# Reading a Nanobody Interface on an Hpt Domain

The target is an Hpt domain-containing protein from *Hoeflea*; the sequence shown may be one domain of it. The starting binder is a nanobody, and both chains are numbered sequentially from the first residue shown.

Target sequence: MASQPKSVDKLDQLPDEAQNRIAQLRLLFVARCKENLIQIRQVLDDRAAANGPMTQDPSLIKLAHSLAGASAIFGYKDLGRTAFKLESTLREVNYPEADFTQAVEDLIEQLTALD

Starting binder sequence: EVQLQASGGGLVQAGGSLRLSCAASGRTPLISVVAWFRQAPGKEREFVTAIGLSSGKTSYTDSVKGRFTISRDNAKNTVYLEMNSLKPEDTAVYYCATKRVGSSGRVSDPLGYDYWGQGTQVTVSS

The predicted pose of the binder on its target:
């Protein structure tokens, strides 16, 4: 029965002023994620209407990369992993459409549910 | 899974108007484009119009440009088709369909659509 340092406890150990500021920054991050969701959906609409090559993939890569980095900074590990998975899929040569669809749907569901 | 319900069809005289509705339910955050297709007796299902649910971008087949208007109400998860100056050749069963957010391909290709509503009959008498 080993005791572990409590990872969440770093926030709880800070003075109240610092805890309040971190909570405010987290709310701002969540708001930016919701803005990113809007941008991602618009790029996906353009992709769904495109004839021919996936010319929107570079835009999706940039959005996914930025989201993964920001999620890591604020400790949203599942969101970060999901965004990284989408980016990684898009960078594969001849990625399967089913893999792309699953990665995109996972990201949208996490962003939609984010609080 | 997404369910689509098309409604608003009917009988109308040439030159008249109708408004069709396509209501979506289920996992609606995971759909991107809604399109209307139509199928006249003895003919293949053909593309009429589409709208991107997030972008608002529209496309129309040439024969309906200027007469039909597609619109969306995302709060109600509903897409509308306003049909004006109707002609007998517009007589068909009208179907709404949608794509998953990760889908690609031509908006006019019915094989690219993952979910289809039941049809609603539009009959234009001369």
């Amino acid at each position: 029965m080993a005791s572990q340092p409590k990872s969440v406890d770093k926030l709880d150990q800070l003075p109240d002023e610092a805890q309040n500021r971190i909570a405010q920054l987290r709310l701002l991050f969540v708001a930016r994620c919701k803005e990113n969701l809007i941008q991602i959906r618009q790029v996906l609409d353009d992709r769904a209407a495109a004839n021919g090559p996936m010319t929107q993939d570079p835009s999706l890569i940039k959005l996914a990369h930025s989201l993964a980095g920001a999620s890591a900074i604020f400790g949203y590990k599942d969101l970060g992993r999901t965004a990284f998975k989408l980016e990684s899929t898009l960078r594969e040569v001849n990625y399967p459409e089913a893999d792309f669809t699953q990665a995109v749907e996972d990201l949208i569901e996490q962003l939609t549910a984010l609080d | 899974e997404v369910q689509l319900q098309a409604s608003g069809g009917g009988l109308v005289q040439a030159g008249g108007s109708l408004r069709l509705s396509c209501a979506a339910s289920g996992r609606t955050p995971l759909i991107s484009v809604v399109a209307w297709f139509r199928q006249a007796p003895g003919k293949e299902r053909e593309f009429v119009t589409a709208i991107g649910l997030s972008s608002g971008k529209t496309s129309y087949t040439d024969s309906v440009k200027g007469r039909f208007t597609i619109s969306r109400d995302n709060a109600k998860n509903t897409v509308y088709l306003e049909m004006n100056s109707l002609k007998p050749e517009d007589t068909a069963v009208y179907y709404c369909a949608t794509k998953r957010v990760g889908s690609s391909g031509r908006v006019s290709d019915p094989l690219g659509y993952d979910y289809w509503g039941q049809g609603t009959q539009v009959t234009v008498s001369s």

Structures and effects alike are computed: each effect comes from how a structure prediction model rates the interface, and no experiment has confirmed any of them.

## CDR2 and CDR1 around D45

The first mutant carries the change G52→Y in the binder's CDR2. Glycine 52 has no side chain and makes only slight contact with the target's D45. With tyrosine there, the modelled interaction gets much weaker, and the parent sequence stays as it is. The model does not settle on a placement for Y52, so its new contacts cannot be read. A likely reason is bulk: a large aromatic ring replaces a residue that took up almost no room.

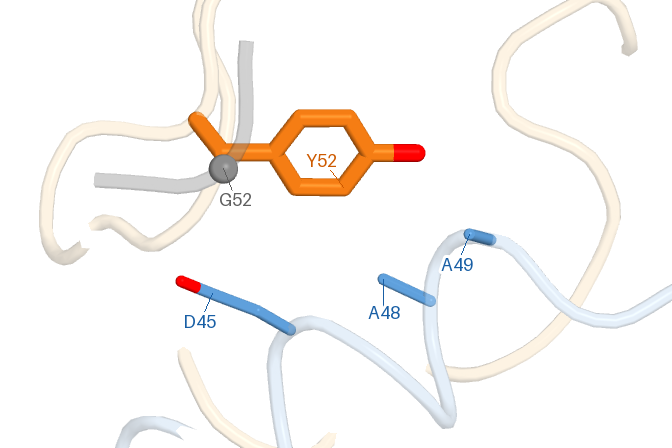
Close-up of G52→Y with target residues D45, A48 and A49; the old side chain is gray, the new one orange and the target's residues blue. Each close-up shows one of several predicted models, with close polar atoms joined by dashes; only those that persist from model to model count as bonds in the text.

The next mutant tests the same glycine with the smallest possible side chain, G52→A. The starting point is again a light touch on the target's D45. This change is also expected to reduce affinity, plainly though less severely than tyrosine did, and the parent sequence is kept. The position of A52 is uncertain too. Since even a methyl group carries a predicted cost, this spot probably has little tolerance for any side chain.

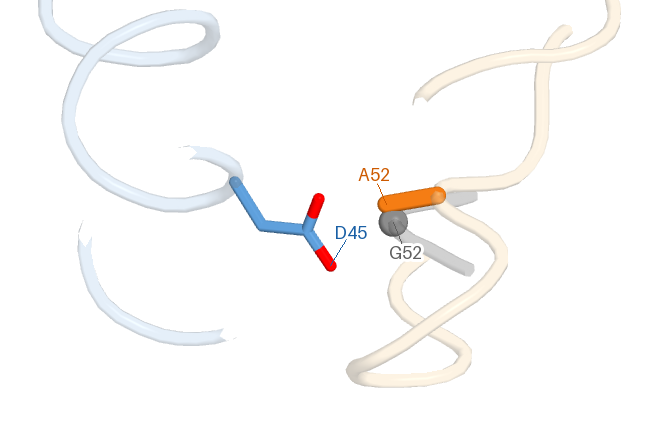
Close-up of G52→A with target residue D45.

Two changes come together in the next mutant, S32→A in CDR1 and S55→G in CDR2. In the parent sequence, S32 lightly touches the target's D45 and A48, while S55 packs against D45 and hydrogen-bonds to it through its own backbone. The pair makes the modelled interaction much weaker, so neither change is carried forward. Neither new residue has a reliable placement. Both changes remove a hydroxyl group near an acidic residue, which may matter, but the pair cannot show which loss counts more.

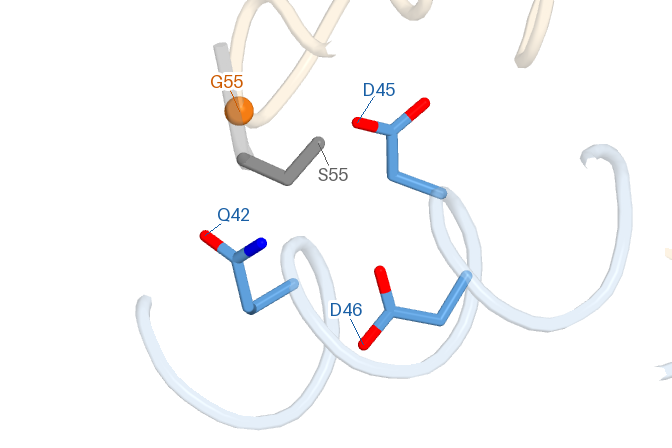
Close-up of S55→G with target residues Q42, D45 and D46.

## CDR3 from E105 to A48

R100→Y moves attention to CDR3. The binder's R100 forms a salt bridge with the target's E105, a pairing of opposite charges. The tyrosine mutant is predicted to bind less well, and the parent sequence stands. Y100 barely reaches E105. Elsewhere S32 gains a hydrogen bond to D45, K99 packs on A48 and V101 packs on E105, but L30 loses its packing on I108 and G102 loses its backbone hydrogen bond to R47. The loss of charge pairing with E105 probably contributes, since tyrosine is neutral at ordinary pH.

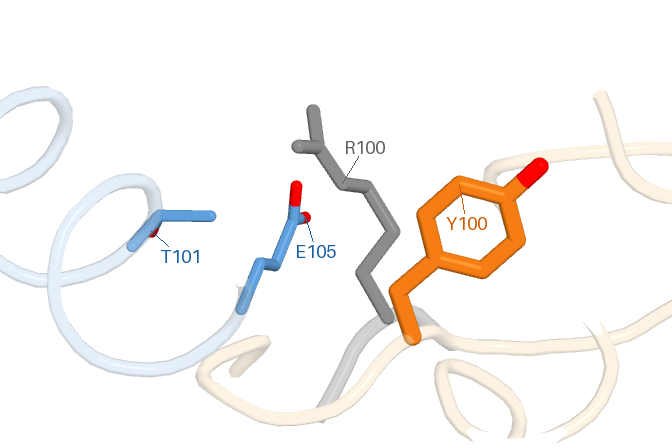
Close-up of R100→Y with target residues T101 and E105.

The next mutant joins L53→Q in CDR2 to S104→Y in CDR3. L53 hydrogen-bonds to the target's D45 through its backbone, and S104 only grazes R47, A48 and E97. Together the changes are expected to reduce affinity strongly, and both are dropped. The model gives no dependable position for Q53 or Y104. One swap replaces a nonpolar side chain with a polar one and the other adds a bulky ring, but the contacts do not say which does the harm.

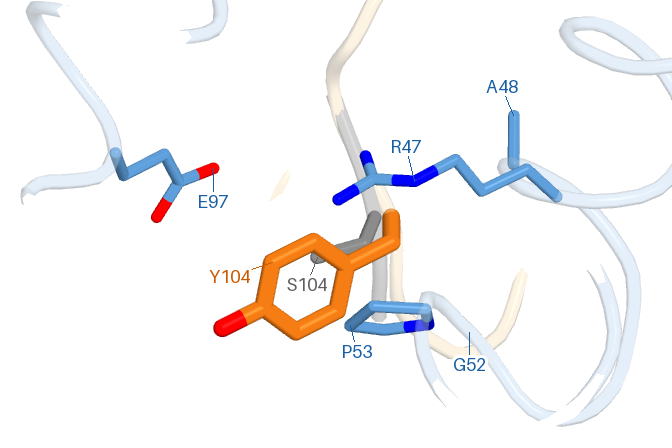
Close-up of S104→Y with target residues R47, A48, G52, P53 and E97.

K99→R + G102→Y alters two CDR3 positions at once. K99 uses its side chain to hydrogen-bond to the backbone of the target's A48; G102 uses its backbone to hydrogen-bond to R47. The modelled interaction gets weaker, and the parent sequence remains in place. Neither R99 nor Y102 is placed with confidence. The arginine keeps the positive charge, whereas the tyrosine puts a large ring where there was no side chain, so bulk at 102 is a reasonable suspect, though not an isolated one.

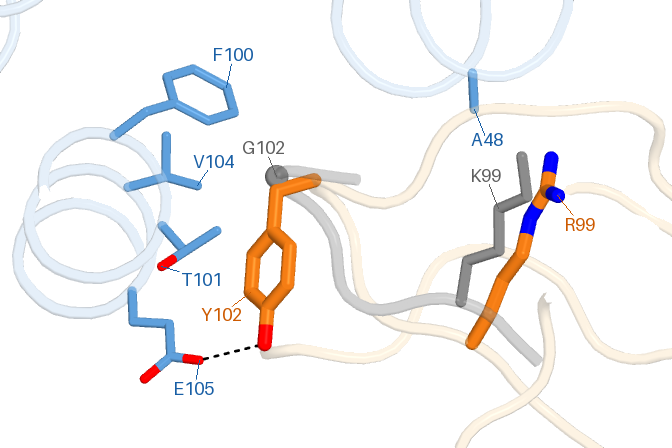
Close-up of K99→R + G102→Y with target residues A48, F100, T101, V104 and E105.

## CDR1 beside R41, with CDR2 and CDR3

In the next mutant, P29→V in CDR1 is paired with K99→R in CDR3. The binder's P29 hydrogen-bonds to the target's R41 through its backbone, and the K99 side chain bonds to the backbone of A48. The combination is predicted to weaken binding, and the parent sequence is retained. Yet both contacts survive: V29 still reaches R41, and R99 still reaches A48. The one visible loss is L30's packing on I108, which may play a part but hardly accounts for the result with certainty.

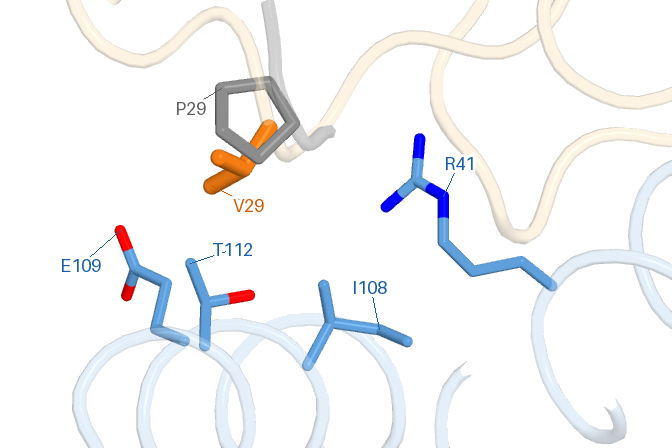
Close-up of P29→V with target residues R41, I108, E109 and T112.

S54→L + S104→K spans CDR2 and CDR3. S54 packs on the target's R41 and Q42 and hydrogen-bonds to D45 through its backbone, while S104 makes only marginal contact with R47, A48 and E97. The modelled interaction becomes much weaker with this pair, and neither change is kept. Both new side chains lack a trustworthy position. Leucine cannot hydrogen-bond through its side chain, which suits it poorly to the polar and charged neighbours of position 54, but the lysine's share of the effect is unknown.

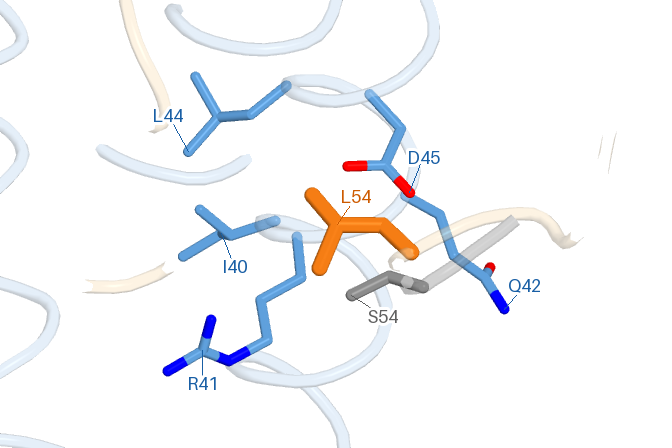
Close-up of S54→L, with the variant laid onto the earlier design's pose and target residues I40, R41, Q42, L44 and D45 drawn.

G102→L stands alone in its mutant. The glycine's backbone hydrogen bond to the target's R47 is the contact at stake. Leucine is expected to reduce affinity by a large margin, and the parent sequence continues unchanged. L102 has no settled placement, so the fate of the backbone bond is unclear. Here the effect belongs to position 102 itself, and the added bulk of a side chain is the simplest explanation.

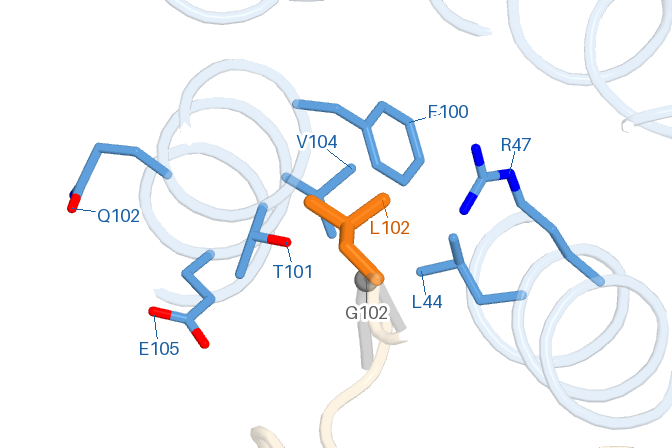
Close-up of G102→L, with the variant laid onto the earlier design's pose and target residues L44, R47, F100, T101, Q102, V104 and E105 drawn.

The next mutant combines P29→S in CDR1 with G105→N in CDR3. P29 offers its backbone to the target's R41, and G105 skims the stretch from A48 to N51. The two changes together are predicted to lower affinity, so the parent sequence does not move. Neither S29 nor N105 can be located reliably. Each is polar, but the contacts do not explain the loss or divide it between the two positions.

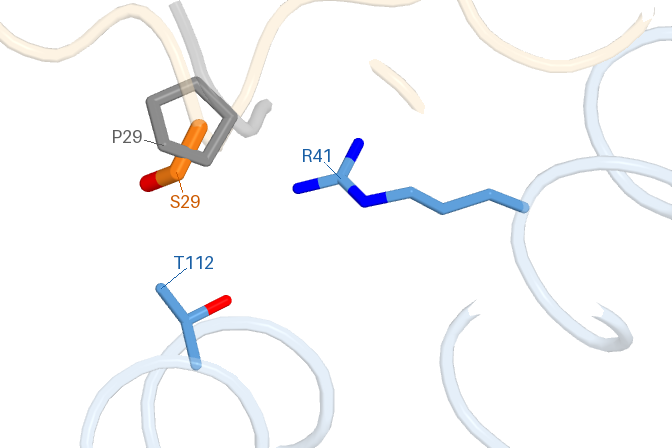
Close-up of P29→S with target residues R41 and T112.

## CDR1 facing the target's helices

P29→R is a single change at the same CDR1 position. The proline's only listed contact is its backbone hydrogen bond to the target's R41. With arginine, the modelled interaction gets stronger, and R29 joins the parent sequence. The backbone bond to R41 remains, and the new side chain packs on E109 and forms a salt bridge with it. The added attraction between opposite charges is the likely source of the gain; the binder's R27 already pairs with the same glutamate.

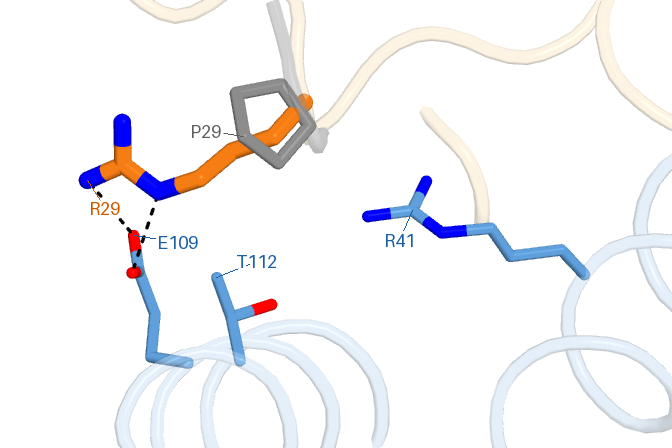
Close-up of P29→R with target residues R41, E109 and T112.

V33→L in CDR1 is next, together with S104→R in CDR3. V33 packs on the target's A48, and S104 still makes only faint contact with R47, A48 and E97. This pair is expected to enhance affinity, and both changes enter the parent sequence. L33 now packs on A48 and A49, while R104 packs on R47 and M54. G105 gains a backbone-to-backbone hydrogen bond with A50, though V107 loses its packing on A49. The wider contact probably helps, even with R104 close to the like charge of R47; the separate contributions remain unknown.

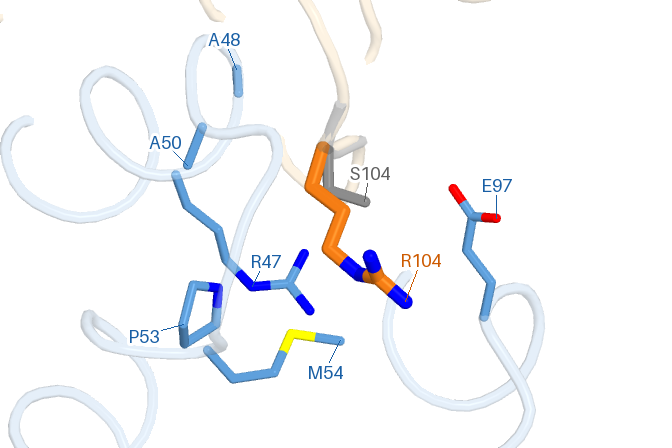
Close-up of S104→R with target residues R47, A48, A50, P53, M54 and E97.

Both CDR1 positions change again in R29→L + L33→P. In the current parent sequence, R29 holds the target's E109 by a salt bridge and R41 by a backbone hydrogen bond, and L33 packs on A48 and A49. The modelled interaction gets far weaker, and the parent sequence keeps R29 and L33. L29 scarcely meets E109, and P33 has no steady contact. Further off, K99 loses its bond to A48, V101 its packing on I108 and G105 its bond to A50. Leucine cannot replace the arginine's charge, which likely contributes, but the proline may be just as costly.

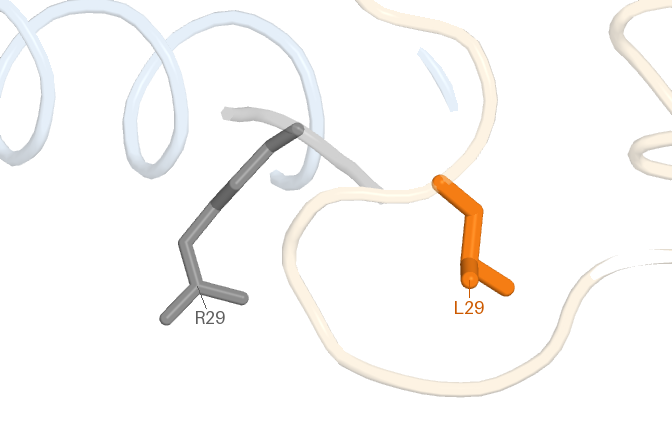
Close-up of R29→L, with the old binder laid onto the new pose and no target residue close enough to be drawn.

## CDR2 and CDR3 between D45 and E105

The next mutant pairs S54→N in CDR2 with R100→H in CDR3. S54 packs on the target's R41 and Q42 and hydrogen-bonds to D45 through its backbone; R100 forms the salt bridge with E105. Together the changes are predicted to strengthen binding, and N54 and H100 become part of the parent sequence. N54 keeps the earlier contacts, adds packing on D45 and gains a side-chain hydrogen bond to it. H100 packs on E105 and hydrogen-bonds to it. V101 also gains packing on L44, and G105 a backbone-to-backbone bond with A48. Asparagine's larger polar side chain probably suits D45, but the pair does not reveal how much each change adds.

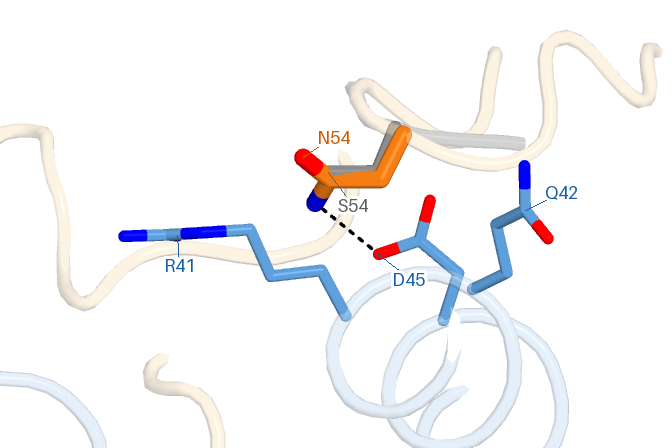
Close-up of S54→N with target residues R41, Q42 and D45.

L53→Y + G102→N returns to two positions seen before. L53 still hydrogen-bonds to the target's D45 through its backbone, and in this parent sequence G102 lies lightly against R47, E97, F100 and T101. The double mutant is expected to lose much of its affinity, and neither change is adopted. Y53 keeps the backbone bond and N102 gains a hydrogen bond to T101; S55 also packs on Q42, and V101 on V104. Against this, L30 loses I108 and H100 loses both its contacts with E105. The new bond at 102 evidently does not compensate, perhaps because the added side chains disturb neighbouring contacts.

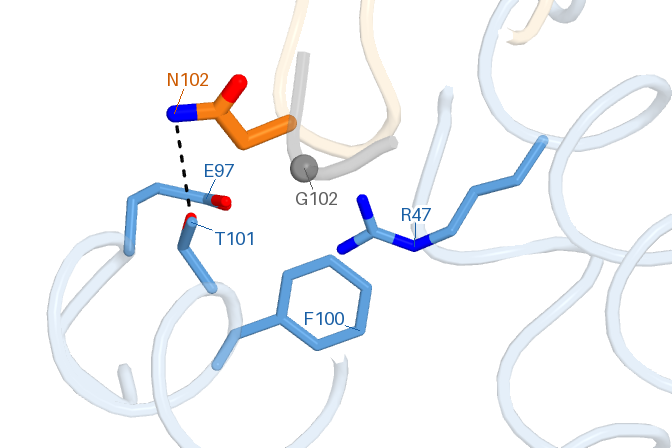
Close-up of G102→N with target residues R47, E97, F100 and T101.

In R29→K + H100→G, both positions face acidic residues of the target. R29 pairs with E109 and bonds to R41 through its backbone, while H100 packs on and hydrogen-bonds to E105. The modelled interaction is essentially unchanged, and the parent sequence is not replaced. K29 keeps only the backbone bond to R41, and G100 merely brushes A48. K99, R104 and G105 each lose a contact, with A48, A50 and A48 in turn. In return, S32 hydrogen-bonds to D45, N54 to R41, and K57 packs on D46. These gains may offset the losses, so neither acidic contact looks indispensable in this setting.

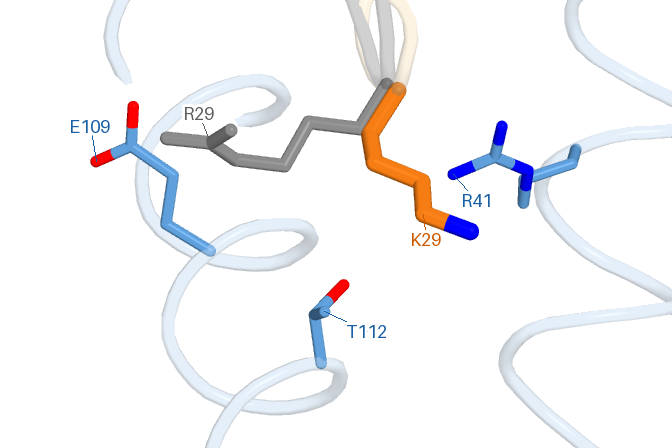
Close-up of R29→K with target residues R41, E109 and T112.

G102→D puts an acidic side chain at the CDR3 glycine, which lightly touches the target's R47, E97, F100 and T101. The modelled interaction gets much weaker, and the glycine stays. D102 is not placed with confidence. A negative charge might have suited R47, but E97 is also nearby, and a side chain of any kind may simply be too much here.

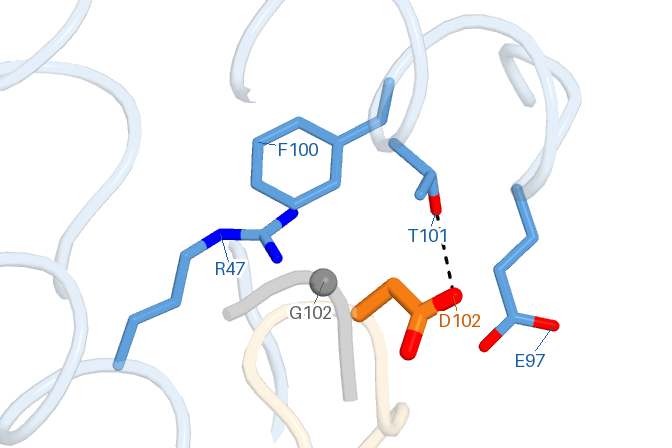
Close-up of G102→D with target residues R47, E97, F100 and T101.

N54→E changes the CDR2 residue that packs on the target's R41, Q42 and D45 and hydrogen-bonds to D45 through both backbone and side chain. The predicted affinity hardly differs, and N54 remains in the parent sequence. E54 packs on I38, R41 and Q42 and keeps the backbone bond to D45, but loses the side-chain bond; S32 also loses its packing on D45. Glutamate's negative charge suits R41 but not D45, which may explain the near balance.

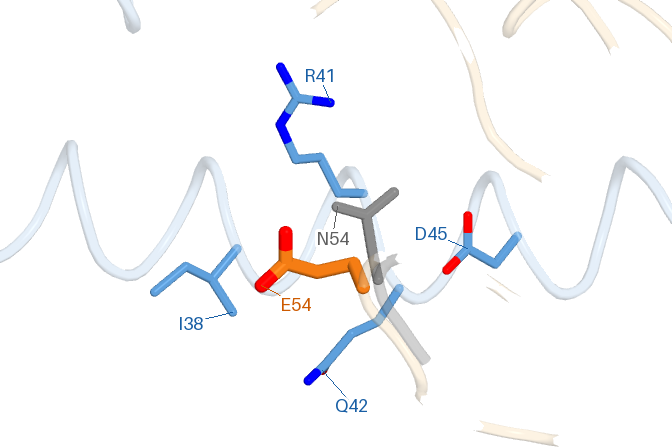
Close-up of N54→E with target residues I38, R41, Q42 and D45.

## The assembled interface

The overall best is the parent sequence carrying P29→R + V33→L + S54→N + R100→H + S104→R. Its modelled interaction is far stronger than that of the starting binder, and its predicted interface is confident.

Final binder sequence: EVQLQASGGGLVQAGGSLRLSCAASGRTRLISLVAWFRQAPGKEREFVTAIGLNSGKTSYTDSVKGRFTISRDNAKNTVYLEMNSLKPEDTAVYYCATKHVGSRGRVSDPLGYDYWGQGTQVTVSS

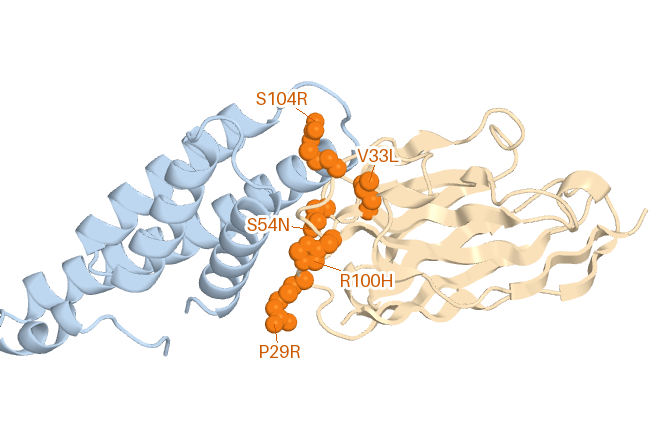
The whole final complex, with the target in pale blue, the binder in pale orange and the side chains that differ from the start as orange spheres.

## What this target wants from a binder

The predictions favor a binder that matches the target's charges at the edges and keeps its loops slim where they pass close to the surface. In CDR1, position 29 favors arginine, which can pair with E109 beside R27; this gain was seen in isolation. Lysine may also serve, although it was tried only alongside another change. Position 33 appears to want a nonpolar side chain such as leucine against A48 and A49, while proline there is best avoided, with the caution that both were tested in pairs.

In CDR2, position 54 favors a polar side chain among R41, Q42 and D45. Asparagine and glutamate are predicted to be nearly equal there, and leucine appears in a much weaker pair. Position 52 should stay glycine, since even alanine is costly. L53 and S55 hold D45 through their backbones, and the mutants that alter them all fare badly, though always with a second change present. K57 adds an untested salt bridge with D46.

In CDR3, position 102 is the clearest warning: leucine and aspartate each fail badly alone, and tyrosine and asparagine appear in weaker pairs, so glycine is strongly favored. Position 100 does well with arginine or histidine facing E105. Tyrosine is worse there, yet a glycine paired with K29 costs little, so this contact seems helpful rather than essential. Position 104 accepts arginine, which in the final model reaches R47, A50, M54 and the backbone of G52 and P53; tyrosine and lysine occur only in much weaker pairs. K99 is best left as lysine, since both mutants with arginine there are weaker, though neither isolates it. Above all, the predictions advise against adding bulk at the two glycines, 52 and 102, and against giving up polar or charged partners for D45 and E109 without something to replace them.